Researcher: The target is the chemotaxis protein CheW from Alphaproteobacteria.

Target sequence: MSGAAEQIELISFEIGEQEYCIDVRSVREIRGWSPTTAMPQTPDYMLGVINLRGTVIPVLDLRCRLGLGPTEPSARHVIVVIEHDARTAGLLVDAVQETFQVDAGLLQAAPTMGGSPQDRLVDAVIPLEHRMLSRLVVGSLFPAEVLQVFEALEPA

Starting binder: GPSLLDVRLRATRVDGDVEVEIVEADEPYADNIELRPSVVGDYAYVNVYYLDENGRERRRLRRVRIQ

Predicted complex (target, then binder):
Amino acid sequence: MSGAAEQIELISFEIGEQEYCIDVRSVREIRGWSPTTAMPQTPDYMLGVINLRGTVIPVLDLRCRLGLGPTEPSARHVIVVIEHDARTAGLLVDAVQETFQVDAGLLQAAPTMGGSPQDRLVDAVIPLEHRMLSRLVVGSLFPAEVLQVFEALEPA
Amino acid sequence: GPSLLDVRLRATRVDGDVEVEIVEADEPYADNIELRPSVVGDYAYVNVYYLDENGRERRRLRRVRIQ
């Protein structure tokens, strides 16, 4: 047995040929894609809203949010329902892969792309045997323009 | 104290619905799962509820292949 190491539990998913992951504790549920109701005056990466058991939540096109262009949603796509700071949103992705644990020591800082560090959506990369995963910062998926959508959804 | 541990799950299709059950429960704190799994492709996703070492209820999303 190696010495003690901190474990991080992640869930991975695909967008195009790239693999991403997030802290599994941020994930509320996984569901297949369903049509959204578009909302005017929202960011391009916001597909619209869905009714999740009586609660209206926004759904983000994560591919578009990452600057990789819009998704044309279909029955093959998946919505990853996340929760952050008591707010719930869906992330449209191509497929969900697995949950797994890694030693925190395997995380490497994501390459800086030259720009504002406060806009960083990916903070770490995780090299595995035959693949590399990019870890998303869940809080960064909720910038002010997304938070304003939540405010518009609150009952008056 | 209680372990964060191994609950083995089985997902089967019964009358068109997917049911998930605990198959092996050596763990005294992993005794509840949500009734309605989310099904995507060949997999079911369910939350498992347990008590941590402080007695607080926690949840963990689990994936299981549908038989």

Modeller: All the structures and outcomes here are computed predictions, untested by experiment.

Researcher: What does p.Arg59Pro do in the binder's fifth strand?

Modeller: Arg59 has no reliable contacts, because the starting design has no convincing placement on CheW. The mutant scores below it and is also unplaced. Proline lacks a backbone NH and may disturb the strand.

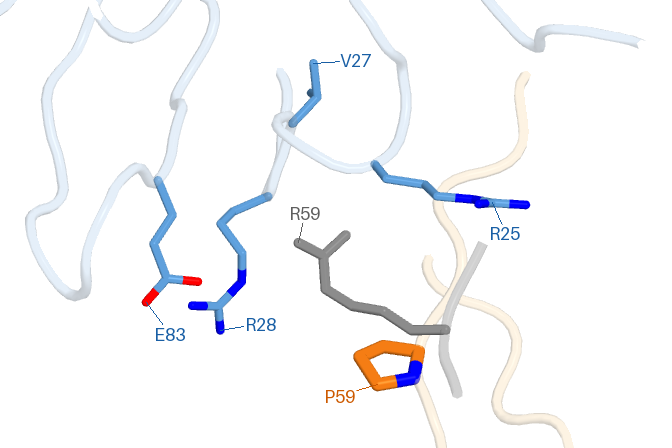
The p.Arg59Pro site near target Arg25, Val27 and Arg28, with the old side chain gray, the new one orange and target residues blue. Here and below, any dashes link polar atoms that lie close in one sampled model; the text counts only contacts that most of the models share.

Researcher: And p.Arg63Tyr, further along that strand?

Modeller: Arg63 likewise has no dependable partner. Tyrosine scores below the start, and with the docking still uncertain, contacts offer no explanation.

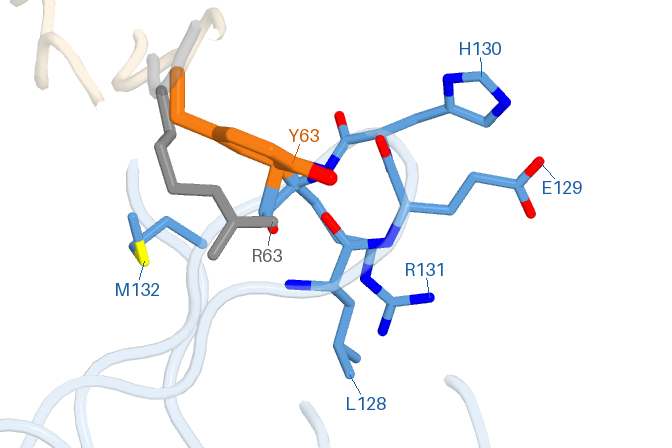
The p.Arg63Tyr site with target Leu128, His130 and Met132.

Researcher: How about p.Ser38Asn with p.Leu61Pro?

Modeller: These sit in the third and fifth strands, neither with trustworthy contacts. Together they score below the start, still without a settled position. Proline may again strain the strand, but the edits cannot be separated.

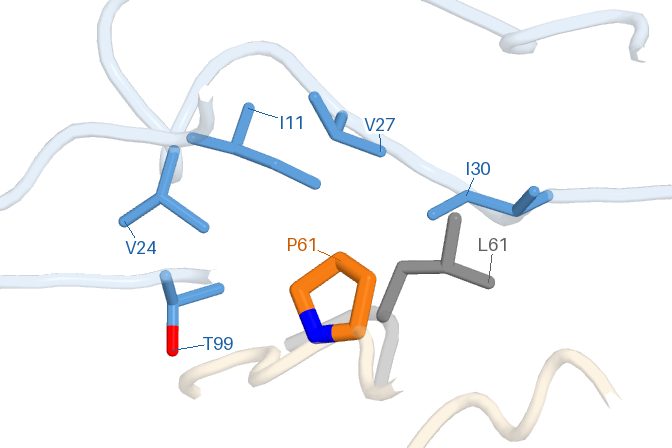
The p.Leu61Pro site with target Ile11, Val24 and Ile30.

Researcher: What happens with p.Leu61Phe?

Modeller: From the same unplaced Leu61, this mutant scores far above the start and becomes the current lead. The binder now docks confidently, with Phe61 against target Ile11, Val24, Val27, Arg28, Glu29 and Ile30. The broad ring probably fills this largely hydrophobic patch more fully than leucine can.

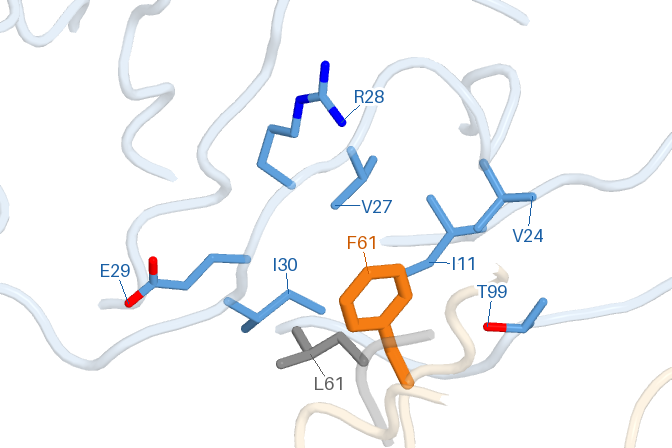
The p.Leu61Phe site with target Ile11, Val24, Val27 and Ile30.

Researcher: What about p.Ser38Gln and p.Tyr45Glu?

Modeller: Binder Ser38 lies against target Arg31 and hydrogen-bonds to the Gly32 backbone. Tyr45, in the fourth strand, covers target Ile30, Val78 and Val96, bonding to the Val96 backbone. The pair scores far below the current lead, and the docking becomes unreliable. Glutamate may be costly on that greasy surface, and glutamine may be too long for serine's bond.

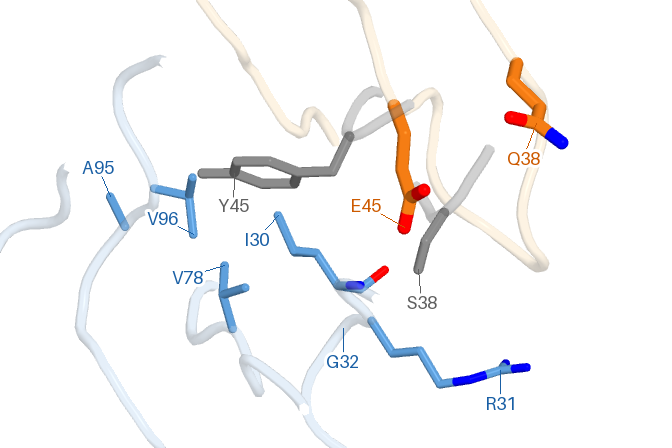
The p.Tyr45Glu and p.Ser38Gln sites with target Ile30, Arg31, Gly32 and Val78.

Researcher: Take p.Val40Asn, p.Asn47Lys, p.Phe61Tyr and p.Arg62His together.

Modeller: Binder Val40 rests on target Arg76 and Val78, while Asn47 meets Glu29 and Ile30 and bonds to the Ile30 backbone. Phe61 occupies its patch, and Arg62 grazes target Thr99. The score falls far below the current lead's, with no clear placement left. Burying tyrosine's hydroxyl or losing asparagine's bond could be responsible, though neither is isolated.

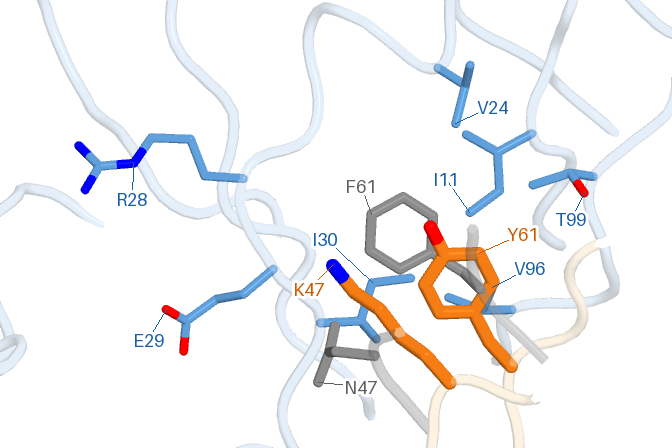
The p.Phe61Tyr and p.Asn47Lys sites with target Ile11, Val24, Glu29 and Ile30.

Researcher: How does a mutant with p.Pro2Ser, p.Asn47Tyr, p.Tyr49His and p.Phe61Gln fare?

Modeller: Binder Pro2, in a loop, has no regular partner. Asn47 and Tyr49 bond to the backbone of target Ile30 and Arg28 respectively, beside the patch holding Phe61. This one scores far below the current lead and cannot be docked with confidence. Trading the ring for a polar amide while altering both bonding residues plausibly removes too much.

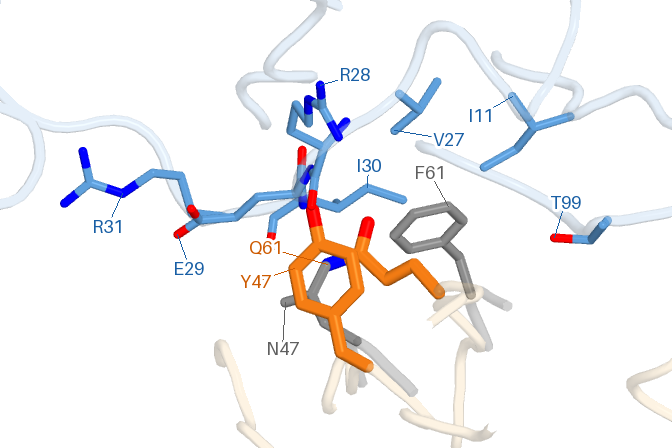
The p.Phe61Gln and p.Asn47Tyr sites with target Ile11, Val27, Glu29 and Ile30.

Researcher: And p.Gly1Leu, p.Asn47Ser, p.Arg60Ala and p.Arg63Phe?

Modeller: Binder Gly1 is free of lasting contacts, Asn47 bonds to target Ile30, Arg60 forms a salt bridge with Glu9, and Arg63 brushes Ala95, Val96 and Gln97. The combination lands far below the current lead, its position uncertain although Phe61 remains. The ring evidently needs support. Serine may be too short for asparagine's bond, and alanine cannot form a salt bridge.

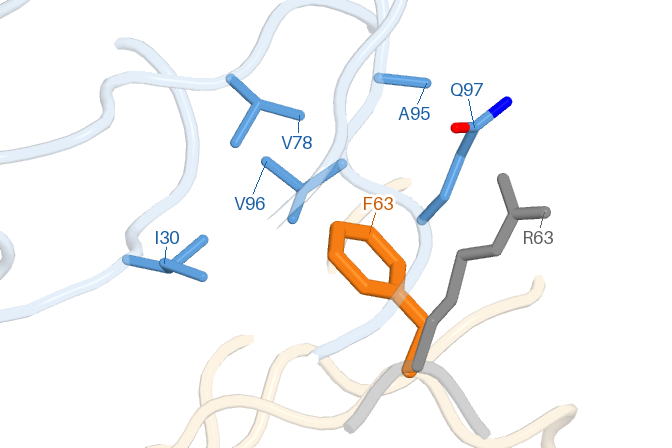
The p.Arg63Phe site with target Ala95, Val96 and Gln97.

Researcher: What comes of p.Asp6Arg, p.Arg8Glu, p.Tyr45Leu and p.Arg62Leu?

Modeller: Binder Asp6, in a loop, and Arg8, in the first strand, make no consistent contact. Tyr45 covers target Ile30, Val78 and Val96, and Arg62 skims Thr99. The mutant scores above the current lead and replaces it, so all four edits carry forward.

Arg6 and Glu8 stay off the target. Leu45 gives up tyrosine's hydrogen bond but nestles against target Ile30, Arg31 and Val78, while Leu62 meets Glu98. Binder Arg36 gains a salt bridge to target Glu29, Arg58 takes over the Glu9 bridge from Arg60, and Phe61 pairs backbone to backbone with Thr99. Binder Arg59 also leaves the like-charged target Arg28. This reseating may explain the gain, but no single edit can be credited.

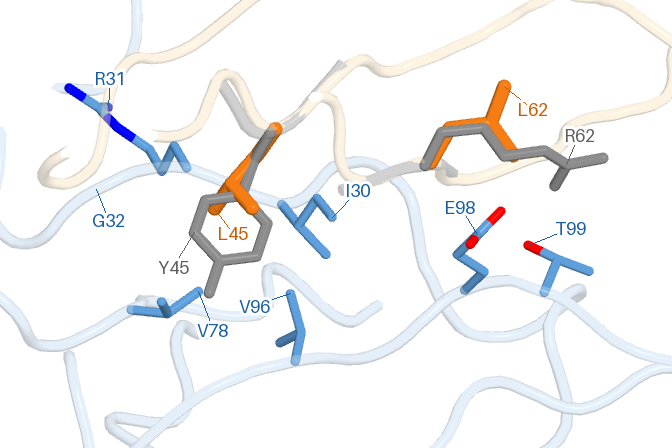
The p.Tyr45Leu and p.Arg62Leu sites with target Ile30, Arg31, Val78 and Glu98.

Researcher: What about p.Asn47Met with p.Arg59Pro?

Modeller: Binder Asn47 touches target Glu29 and bonds to the Ile30 backbone; Arg59 leans on Val24 and bonds to the Val27 backbone. Replacing both puts the score far below the current lead's and leaves the docking in doubt. Neither new side chain can donate those bonds, and proline may also distort the strand carrying Phe61.

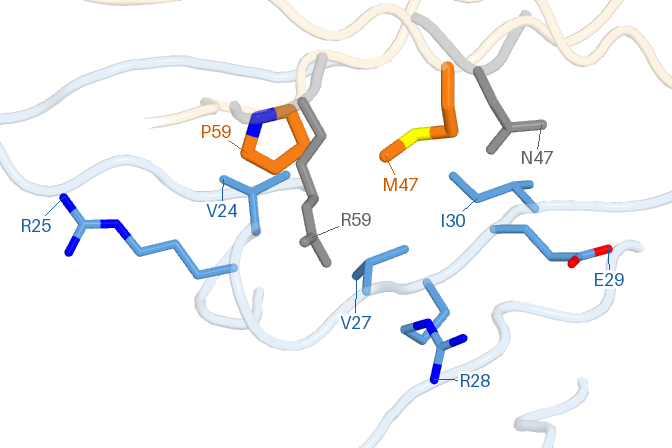
The p.Arg59Pro and p.Asn47Met sites with target Val24, Val27, Glu29 and Ile30.

Researcher: Consider p.Tyr49Asp, p.Arg58Lys, p.Arg60Tyr and p.Phe61Thr.

Modeller: Binder Tyr49 bonds to the backbone of target Arg28, and Arg58 pairs with Glu9. Arg60 and Phe61 both bond to target Thr99, with the ring in its usual patch. The mutant scores far below the current lead, with no dependable fit. Among several possible causes, threonine is probably too small for the patch and aspartate cannot donate tyrosine's bond.

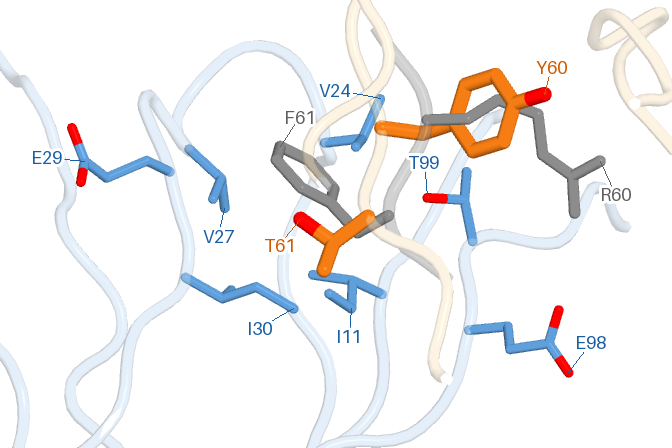
The p.Phe61Thr and p.Arg60Tyr sites with target Ile11, Val24, Ile30 and Thr99.

Researcher: What does p.Arg58Gln do alone?

Modeller: Binder Arg58 supplies the salt bridge to target Glu9. The mutant scores about level with the current lead, which stays. Gln58 keeps no persistent contact, while binder Arg63 gains a backbone hydrogen bond to target Glu98. The bridge seems dispensable, or the new bond offsets its loss.

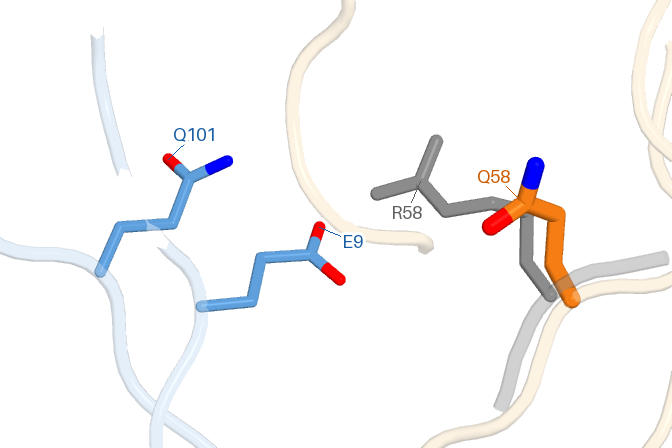
The p.Arg58Gln site with target Glu9 and Gln101.

Researcher: And p.Val40Thr with p.Leu45Asn?

Modeller: Binder Val40 sits on target Arg76 and Val78, and Leu45 on Ile30, Arg31 and Val78. This pair comes in far below the current lead and loses its defined placement. Both edits bring polar groups to the surface around Val78, which likely prefers nonpolar cover.

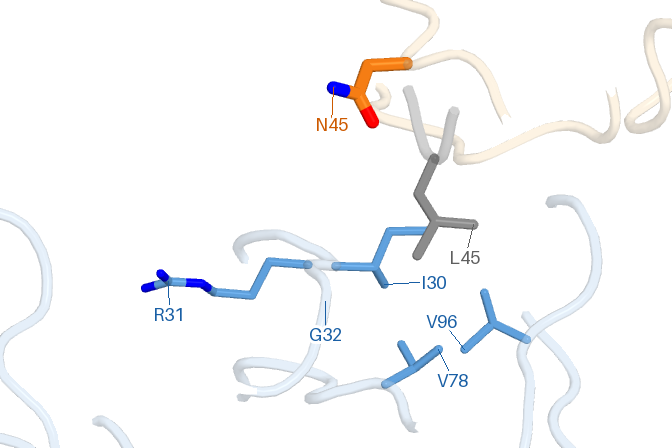
The p.Leu45Asn site with target Ile30, Val78 and Val96.

Researcher: How do p.Ala25Val and p.Pro28Glu fare?

Modeller: Binder Ala25, in the second strand, and Pro28, in a loop, have no regular contact with CheW. The mutant scores above the current lead and takes its place, carrying both edits forward. Neither new residue engages the target, so contacts do not explain the gain. Valine's preference for strands might help the binder's own fold.

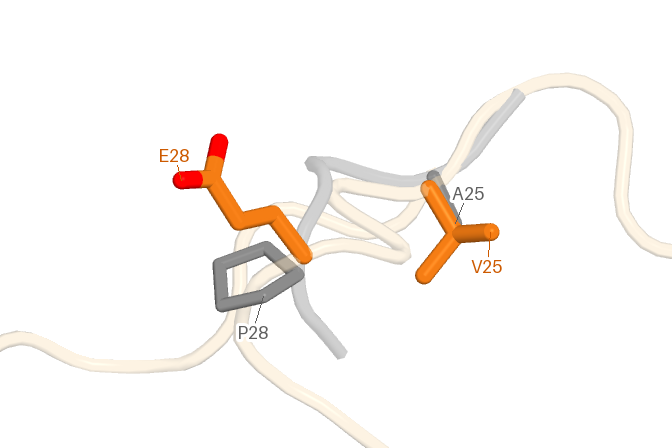
The binder's p.Ala25Val and p.Pro28Glu sites, with no target residue close enough to draw.

Researcher: What about p.Phe61Lys and p.Leu62Phe?

Modeller: Binder Phe61 fills its patch and bonds to target Thr99, while Leu62 only brushes Glu98. The result is far below the current lead, with no credible docking. Lysine would bring charge into a hydrophobic site, and a ring one position along probably cannot substitute, since neighbouring side chains in a strand point opposite ways.

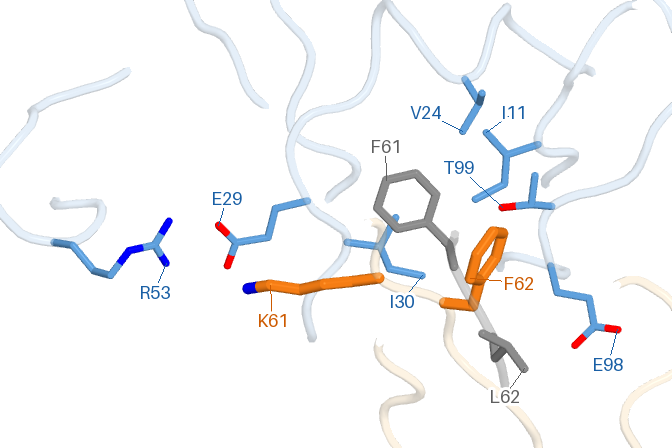
The p.Phe61Lys and p.Leu62Phe sites with target Ile11, Val24, Ile30 and Glu98.

Researcher: And p.Arg36Lys, p.Ser38Asp, p.Tyr49Lys and p.Phe61Leu?

Modeller: Binder Arg36 pairs with target Glu29 while lying against the like-charged Arg53. Ser38 and Tyr49 bond to the backbone of target Gly32 and Arg28, and Phe61 holds its patch. The mutant scores far below the current lead and has no secure position. That fits the unplaced starting design, which also has Leu61, though losing the serine and tyrosine bonds may contribute.

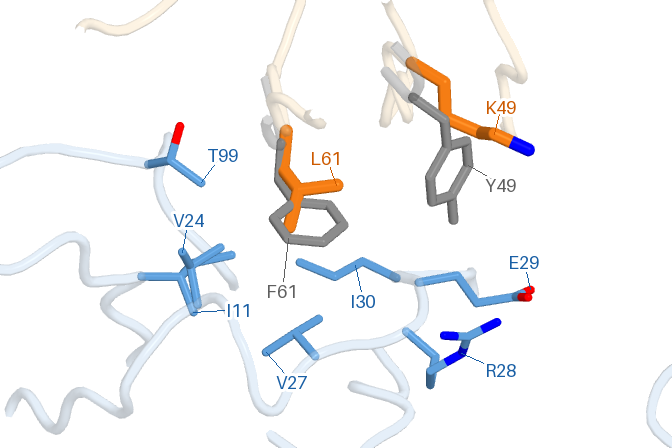
The p.Phe61Leu and p.Tyr49Lys sites with target Ile11, Val24, Arg28 and Ile30.

Researcher: What does p.Pro37Tyr do?

Modeller: Binder Pro37, in the third strand, has no steady partner on CheW. The mutant roughly ties with the current lead, which is kept. Tyr37 also stays off the target, which probably explains the tolerance, although binder Arg59 moves near the like-charged target Arg28.

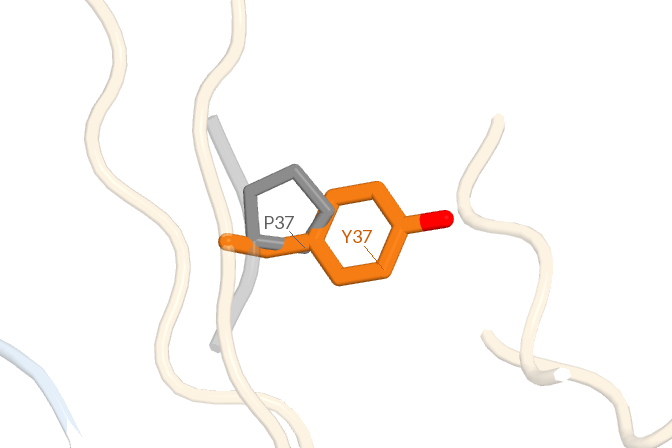
The binder's p.Pro37Tyr site, with no target residue near enough to show.

Researcher: Which design is best overall?

Modeller: The one combining p.Leu61Phe with p.Asp6Arg, p.Arg8Glu, p.Tyr45Leu, p.Arg62Leu, p.Ala25Val and p.Pro28Glu. It scores far above the start, and its predicted interface is confident.

Final binder: GPSLLRVELRATRVDGDVEVEIVEVDEEYADNIELRPSVVGDYALVNVYYLDENGRERRRFLRVRIQ

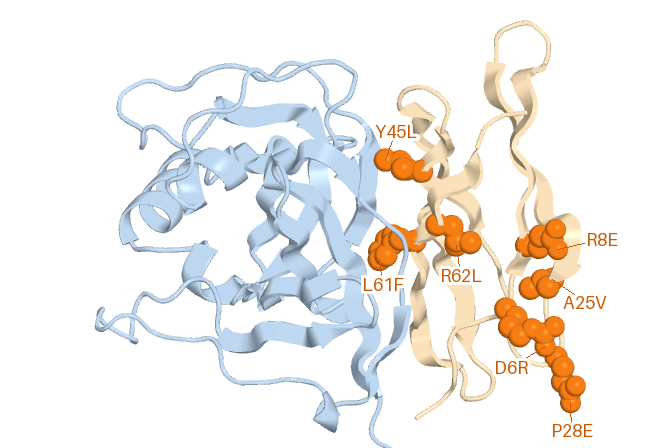
The whole final complex, with the target pale blue, the binder pale orange and side chains that differ from the start as orange spheres.

Researcher: So what does this target want from a binder?

Modeller: Above all, the predictions favor phenylalanine at binder position 61, its ring among target Ile11, Val24, Val27 and Ile30 and its backbone paired with Thr99. They also favor hydrophobic cover around target Val78, supplied by Val40 and by Leu45, or earlier Tyr45. Binder Leu4 adds packing around target Thr99 and Phe100.

Around these, the models favor side chains that hydrogen-bond to the target's backbone: Ser38 to Gly32, Asn47 to Ile30, Tyr49 to Arg28 and Arg59 to Val27. Binder Arg36 complements target Glu29, while the Arg58 bridge to Glu9 appears optional.

The predictions argue against smaller, polar or charged residues at binder position 61, even tyrosine, and against polar replacements at 40 and 45, proline in the fifth strand and replacing Asn47. Most of those warnings come from combined edits, so they are less certain than the predicted benefit of Phe61.